# Substitutions in a nanobody designed against an archaeal GINS family protein

Target, an archaeal DNA replication complex GINS family protein: MGELTSEMTYERLRKVQADEREGSALSRLPEEFYSSVREMISERREKLNRNFSLADAKEFENVLKVLRDIFAMREQKMMLRAVAVASGARDGSALSPEEKTSFDKIVEVLEERKRELDELFEGRKGAAEKTDREENGAGMGAEKKGGPLSVKLLVPMPEYMGADGRKYGPFKPGEKAELPELEANLLVRRRAAEVVG

Starting nanobody: QVQLVETGGGLVQPGGSLKLSCAASGSTSRIIAMGWYRQAPGKQRELVATMFGDVVIESEDSVKGRFTISRDNAKNTVYLQMNSLKPEDTAVYYCNALRFGYGIRDYWGQGTQVTVSS

In silico complex, binder last:
Amino acid sequence: MGELTSEMTYERLRKVQADEREGSALSRLPEEFYSSVREMISERREKLNRNFSLADAKEFENVLKVLRDIFAMREQKMMLRAVAVASGARDGSALSPEEKTSFDKIVEVLEERKRELDELFEGRKGAAEKTDREENGAGMGAEKKGGPLSVKLLVPMPEYMGADGRKYGPFKPGEKAELPELEANLLVRRRAAEVVG
Amino acid sequence: QVQLVETGGGLVQPGGSLKLSCAASGSTSRIIAMGWYRQAPGKQRELVATMFGDVVIESEDSVKGRFTISRDNAKNTVYLQMNSLKPEDTAVYYCNALRFGYGIRDYWGQGTQVTVSS
């Protein structure tokens, strides 16, 4: 048994509240925080059901108010942390096991949103040509102007989605490929590829 | 989008050392290369060193064992250790990153000044 879970007290709860207010990052909760709080709530509710007391009812209400404040502050910090993690920050927050499940789902949603935005920006930015496109009716939809460029890769490259919406790679060093012109030229300028043929 | 922030520049005497750092933030999970370029007054921007995955690409001449590029993938950070600095190394040093998305795009930092003088 870890530290006594039935020992969650109002005083300890106020300490948690104060710690959470003090910093901008998630504070580390006491061991078994959620289970000890659940027990505290259950015990206080049961006491009121057996022997109602206005004083006990007010104390219970104060406990709930402090808990709501703690969880509200933690929720805001969890959201900010999830944005950071979805953007590549290391996983390593002061989350309880119970909070981790919800956190991971939030990160997954934000990662999907970020992929959608990346696709929007990369498609628009990668297709910054000012040429008018014509729908040829050949079943491919809009076709980009500027033919592919044949290059020899000098570095390993993972699979990626080109600006034309087609998949390319993965490639090994020495492998030849035809890539969209803008992407190929960028790789050449960065000495990751060389023009062939 | 990707934001690159360079640190570590400054004034140093000939023969001294500096370590530049570039941290990437934003859509960093798809960065495929990070590296350093520099631009001296009146000159074109030139490659110093870049890491494309585990492959290091360097300028052939100017760094002759004096500059070492390294990275911390967990922090999306690339470093340039510069030793035996010469007045000719005086330049603004820019971080560059290549990122996959739909297509491949490059991103540049604001640059950090390195001045080598007595």

The site combined a mostly acidic helical stretch (Asp104 to Arg115), an exposed, largely nonpolar segment (Leu154 to Ala163), and a helix and loop bearing Glu183, Leu186, Leu187, Arg190 and Arg191. The starting nanobody met it mainly through CDR3, CDR2 and some framework residues. Numbering runs sequentially along each chain, without an antibody scheme.

All structures and outcomes here were predicted by a model, and real binding may differ. Each variant was compared with the baseline, the best design up to that point.

## Tyr102 to His and Arg105 to Phe

Together, these CDR3 substitutions left the modelled likelihood of binding about the same. His102 kept the tyrosine's contact with target Met161, and added hydrogen bonds to target Glu112 and Arg115. Phe105 gave up the arginine's salt bridge to target Glu122 and lay against Arg115. Gains and losses may have cancelled, and neither substitution was kept.

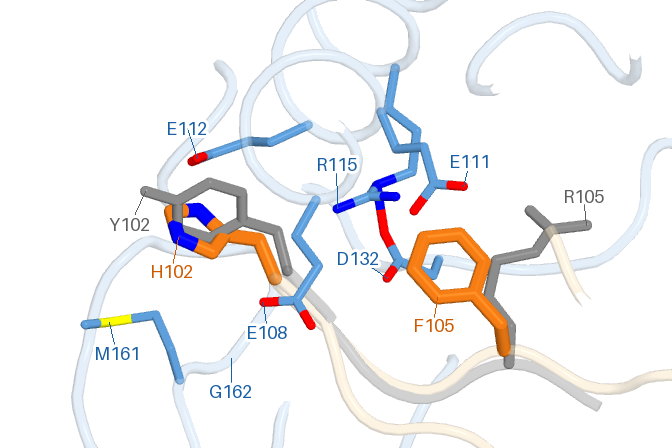
Tyr102 to His and Arg105 to Phe near target Glu112, Arg115 and Met161, with old side chains gray, new ones orange and target residues blue. Only one of the repeated predictions is pictured each time, with dashes for its possible hydrogen bonds; the description keeps to bonds found in a majority of the models.

## Arg105 to His

With histidine at 105, the model judged the nanobody more likely to bind. This residue also traded the Glu122 salt bridge for packing on target Arg115. A small, mostly neutral ring may be an easier neighbor for Arg115 than another positive charge, although the phenylalanine pair showed that a ring here did not guarantee a gain. His105 entered the baseline.

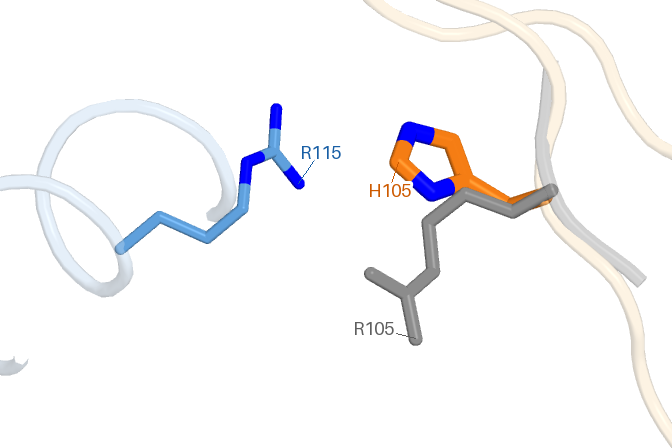
Arg105 to His beside target Arg115.

## Tyr102 to Gly

Removing this side chain made little difference to predicted binding. In the baseline, the tyrosine rested on target Glu108, Glu112 and Met161, which glycine only grazed. Binder Arg30 gained a hydrogen bond to the backbone of target Glu159. Either the ring contributed little or that bond compensated. Tyr102 stayed.

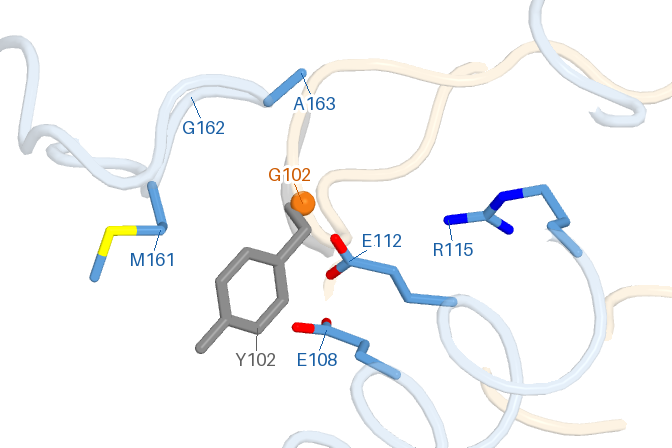
Tyr102 to Gly near target Glu108, Glu112 and Met161.

## Phe52 to Met

This CDR2 variant was far less likely to bind, by the model. Phenylalanine had packed on target Val155, Arg190 and Ala192. Methionine lost the Arg190 contact, and binder Val55 came away from target Pro156. Both side chains are hydrophobic, so the ring's breadth and rigidity probably mattered. Phe52 was retained.

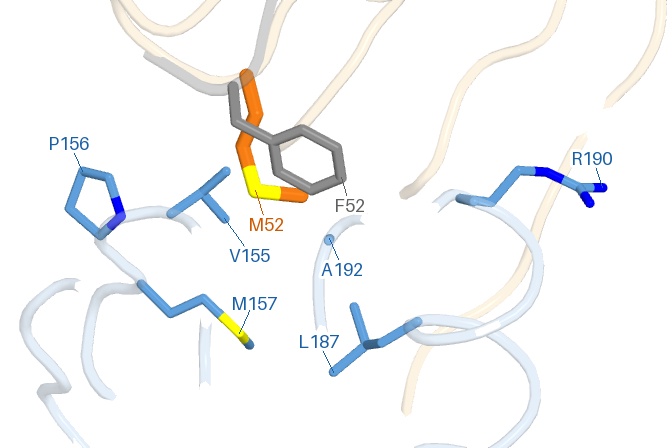
Phe52 to Met among target Val155, Pro156, Arg190 and Ala192.

## Asp106 to Gly

Glycine at this CDR3 position lowered the predicted chance of binding. The aspartate had formed a salt bridge with target Arg190 and touched Leu186, whereas glycine merely brushed target Asp-flanked loop residue Asn136. Binder Trp108 also left Arg190. Extra packing by binder Phe52, Val55 and Ile57 apparently could not replace the charge pair, and Asp106 remained.

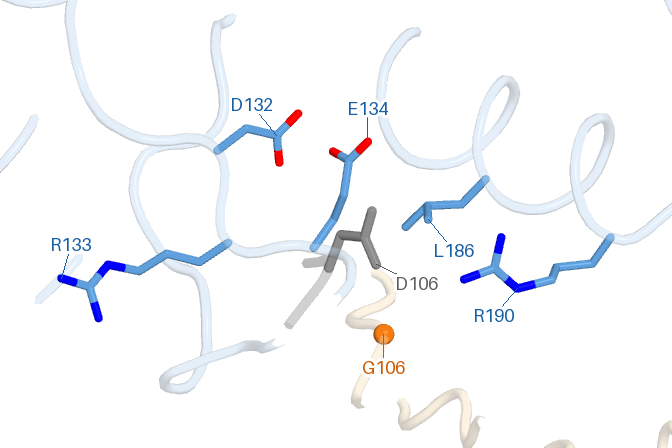
Asp106 to Gly with target Leu186 and Arg190.

## Tyr102 to Leu

The model rated leucine about level with tyrosine. It still packed on target Glu112 and Met161 but no longer on Glu108. Elsewhere, some added packing came with a potentially repulsive approach of binder Arg30 to target Lys105. Like the glycine variant, this suggested a tolerant position. The baseline was unchanged.

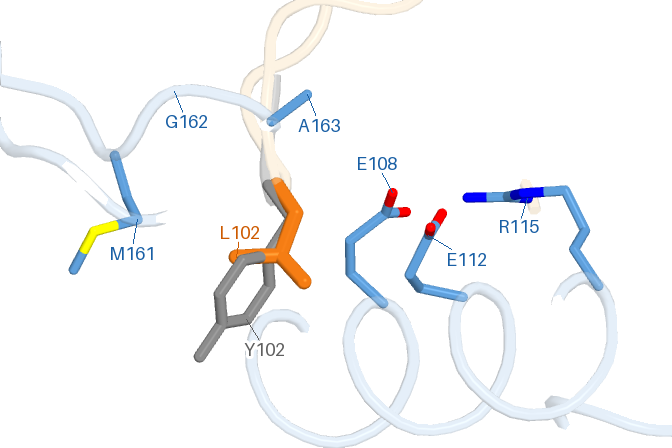
Tyr102 to Leu near target Glu108, Glu112 and Met161.

## Asn96 to Ser

Serine at the base of CDR3 left the design about as likely to bind in the model. It preserved the asparagine's hydrogen bond to target Arg190, so one small polar group seemed to stand in for another. The surrounding contacts shifted as they had with Gly106, including the loss of binder Trp108 packing, which pointed to the aspartate's own contacts as the cause of that earlier decline. Serine was not adopted.

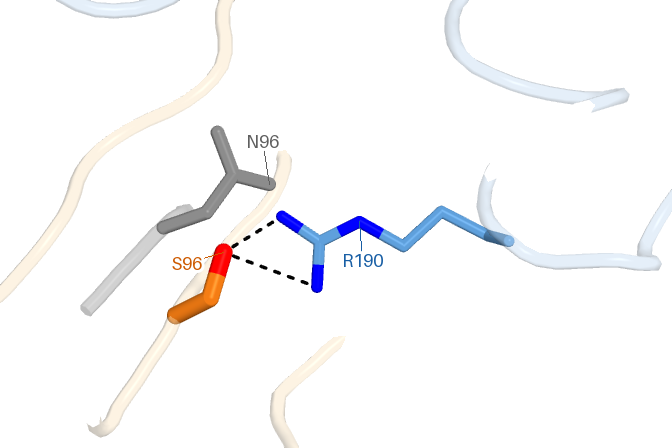
Asn96 to Ser beside target Arg190.

## Gly103 to Asp

This CDR3 substitution made binding less likely, according to the model. Gly103 had made a backbone-to-backbone hydrogen bond with target Met161. Aspartate lost it and scarcely reached target Arg115. The nanobody shifted, and binder Leu47, Leu98 and Phe100 lost packing despite gains elsewhere. Close backbone pairing may have required glycine's small size or flexibility, and Gly103 stayed.

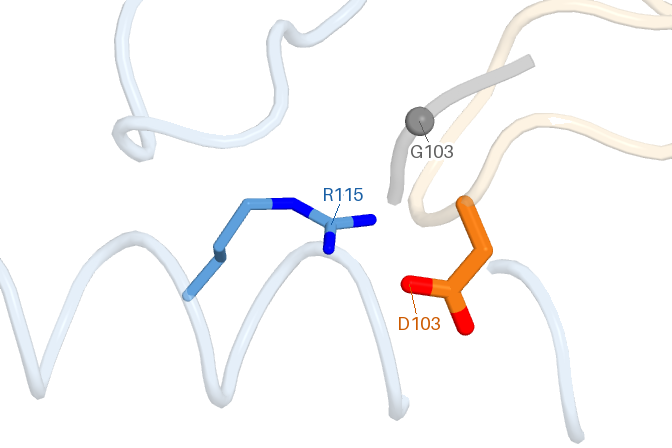
Gly103 to Asp near target Arg115.

## Asn96 to Phe and Leu98 to Arg

The pair was far less likely to bind by the model, which could not place the nanobody with confidence. Previously, Asn96 had hydrogen-bonded to target Arg190, and Leu98 had packed on target Leu186 and Arg190. Arg98 would put a positive charge beside both a nonpolar patch and another arginine. That was a plausible cause, but the substitutions were not separated, and both were dropped.

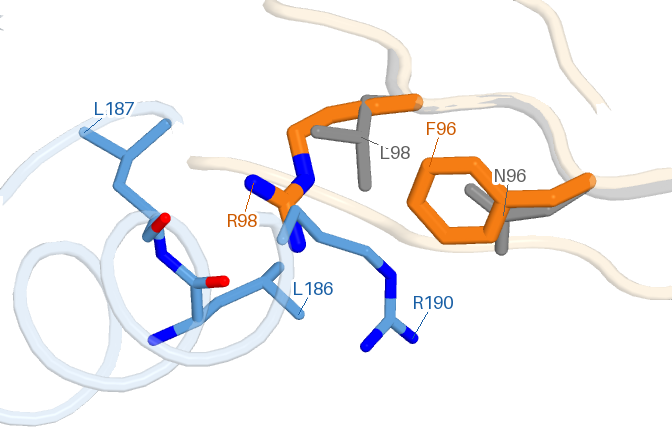
Asn96 to Phe and Leu98 to Arg, laid onto the earlier pose beside target Leu186, Leu187 and Arg190.

## Ile104 to Ser

The predicted likelihood of binding fell sharply with serine here. Ile104, in CDR3, had nestled among target Tyr160, Glu183, Leu186 and Leu187. Serine contacted only Glu183, to which it hydrogen-bonded. The pose moved, and binder Tyr37, Leu47 and Phe100 lost contacts. The isoleucine probably acted as a hydrophobic anchor that a polar bond could not replace, and it was kept.

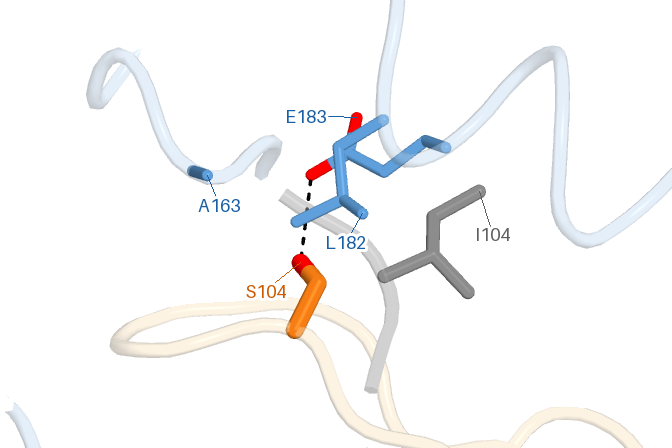
Ile104 to Ser near target Glu183.

## Ser29 to Phe and Phe100 to Ala

By the model, this combination was more likely to bind. In CDR1, Ser29 had hydrogen-bonded to target Asp104, while Phe29 lay along the helix on Asp104, Val107 and Glu108. In CDR3, Ala100 kept contact with target Tyr160 but gave up Met157 and Pro158. Binder Tyr102 gained a backbone hydrogen bond with target Met161, and binder Asn96 lost its bond to Arg190. This variant alone could not apportion the credit. Both substitutions joined the baseline.

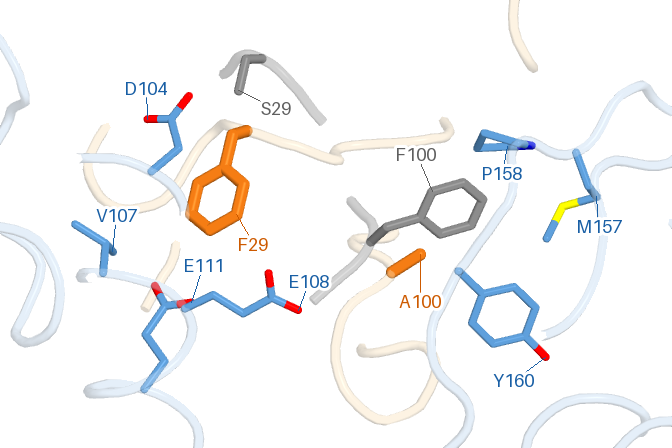
Ser29 to Phe and Phe100 to Ala with target Asp104, Val107, Glu108, Met157, Pro158 and Tyr160.

## Asn96 to Trp

Tryptophan raised the modelled chance of binding. Asn96 by now made only glancing contact with target Arg190, whereas Trp96 packed against it. An indole offers a broad face suited to arginine's flat, charged end. The result also made bulk at 96 a less convincing explanation for the Phe96 and Arg98 outcome, though the background had changed. Trp96 was carried forward.

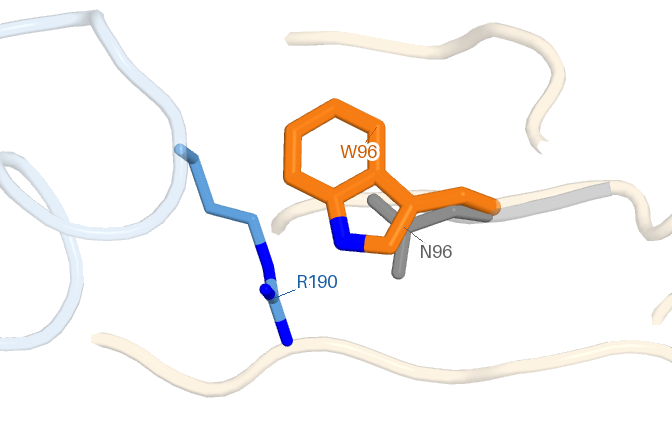
Asn96 to Trp beside target Arg190.

## Val55 to Thr

Binding was predicted to be about equally likely with either residue at this CDR2 position. Both packed on target Pro156. Threonine has nearly valine's shape, and the contact seemed indifferent to its hydroxyl. Val55 remained.

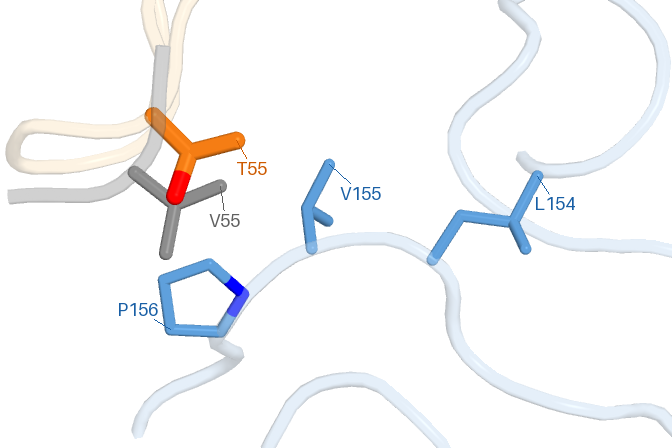
Val55 to Thr beside target Val155 and Pro156.

## Gly103 to Arg

The model found this variant far less likely to bind. Arg103 formed a salt bridge with target Glu112 and packed on Ala163, but lost glycine's backbone bond to Met161. The pose shifted, with binder Gly101 pairing with Met161 instead. Binder Ser27, Arg30 and Leu98 lost their respective contacts with target Glu111, Glu108 and Leu186. Since both charges had fared poorly at 103, the side chain itself was the likelier problem. Glycine was retained.

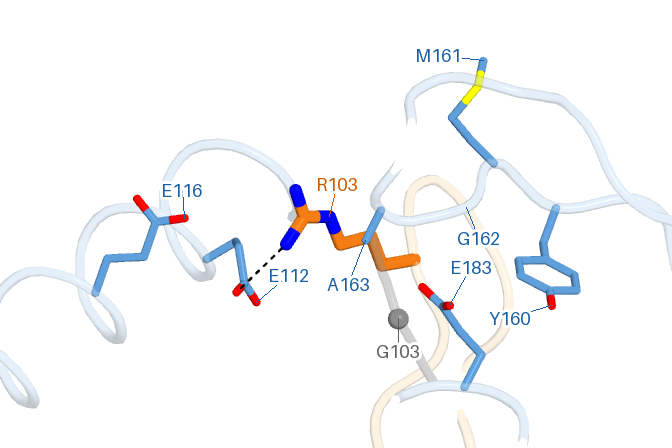
Gly103 to Arg near target Glu112, Met161 and Ala163.

## Ala100 to Phe

Restoring phenylalanine made the design less likely to bind, by the model. The ring regained target Met157 and Pro158 while keeping Tyr160. However, binder Ile32 lost its packing on Met157, and binder Tyr102 lost its backbone bond to Met161. This isolated a benefit of Ala100 in this background, probably from letting its neighbors settle against the target. Alanine stayed.

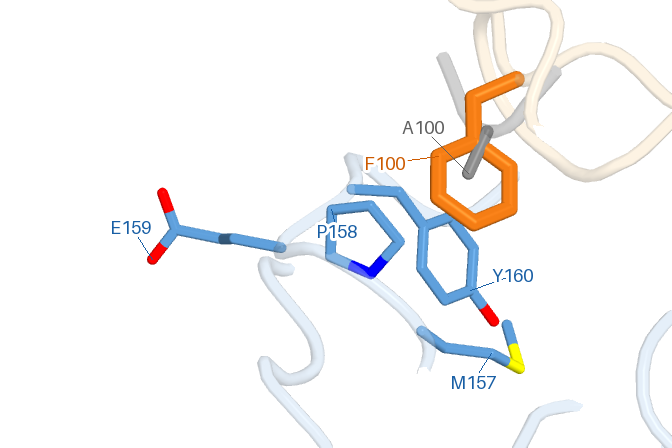
Ala100 to Phe with target Met157, Pro158 and Tyr160.

## The final design and the site's preferences

The best design carried Ser29 to Phe, Asn96 to Trp, Phe100 to Ala and Arg105 to His. The model placed it confidently and rated it far more likely to bind than the starting nanobody.

Final nanobody: QVQLVETGGGLVQPGGSLKLSCAASGSTFRIIAMGWYRQAPGKQRELVATMFGDVVIESEDSVKGRFTISRDNAKNTVYLQMNSLKPEDTAVYYCWALRAGYGIHDYWGQGTQVTVSS

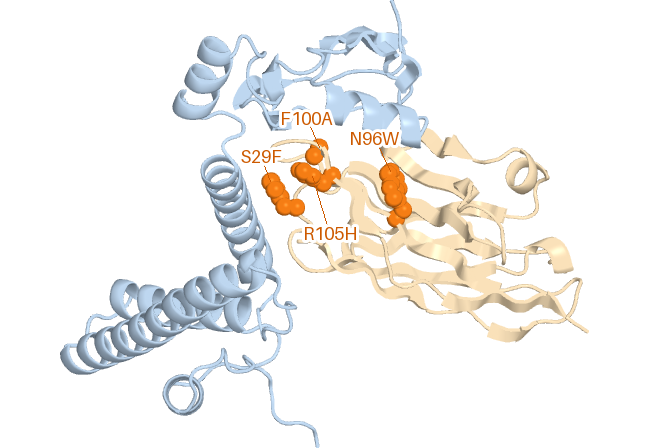
The final complex, with the target pale blue, the binder pale orange and side chains that differ from the start as orange spheres.

The predictions favored a hydrophobic anchor, binder Ile104, among target Tyr160, Leu186 and Leu187, and an aromatic ring at binder 52 against target Val155 and Ala192. Target Arg190 was best served by Trp96 packing and an Asp106 salt bridge, with a nonpolar Leu98 nearby. Backbone pairing with target Met161 was favored by glycine at binder 103 and a small residue at 100. His105 suited target Arg115, and Phe29 covered the acidic helix, although its own contribution was never isolated. Binder positions 102 and 55 tolerated the substitutions tried.

The predictions argued against adding a side chain at 103, making 104 small and polar, removing the ring at 52 or the acid at 106, and restoring bulk at 100. More tentatively, they disfavored a positive charge at 98.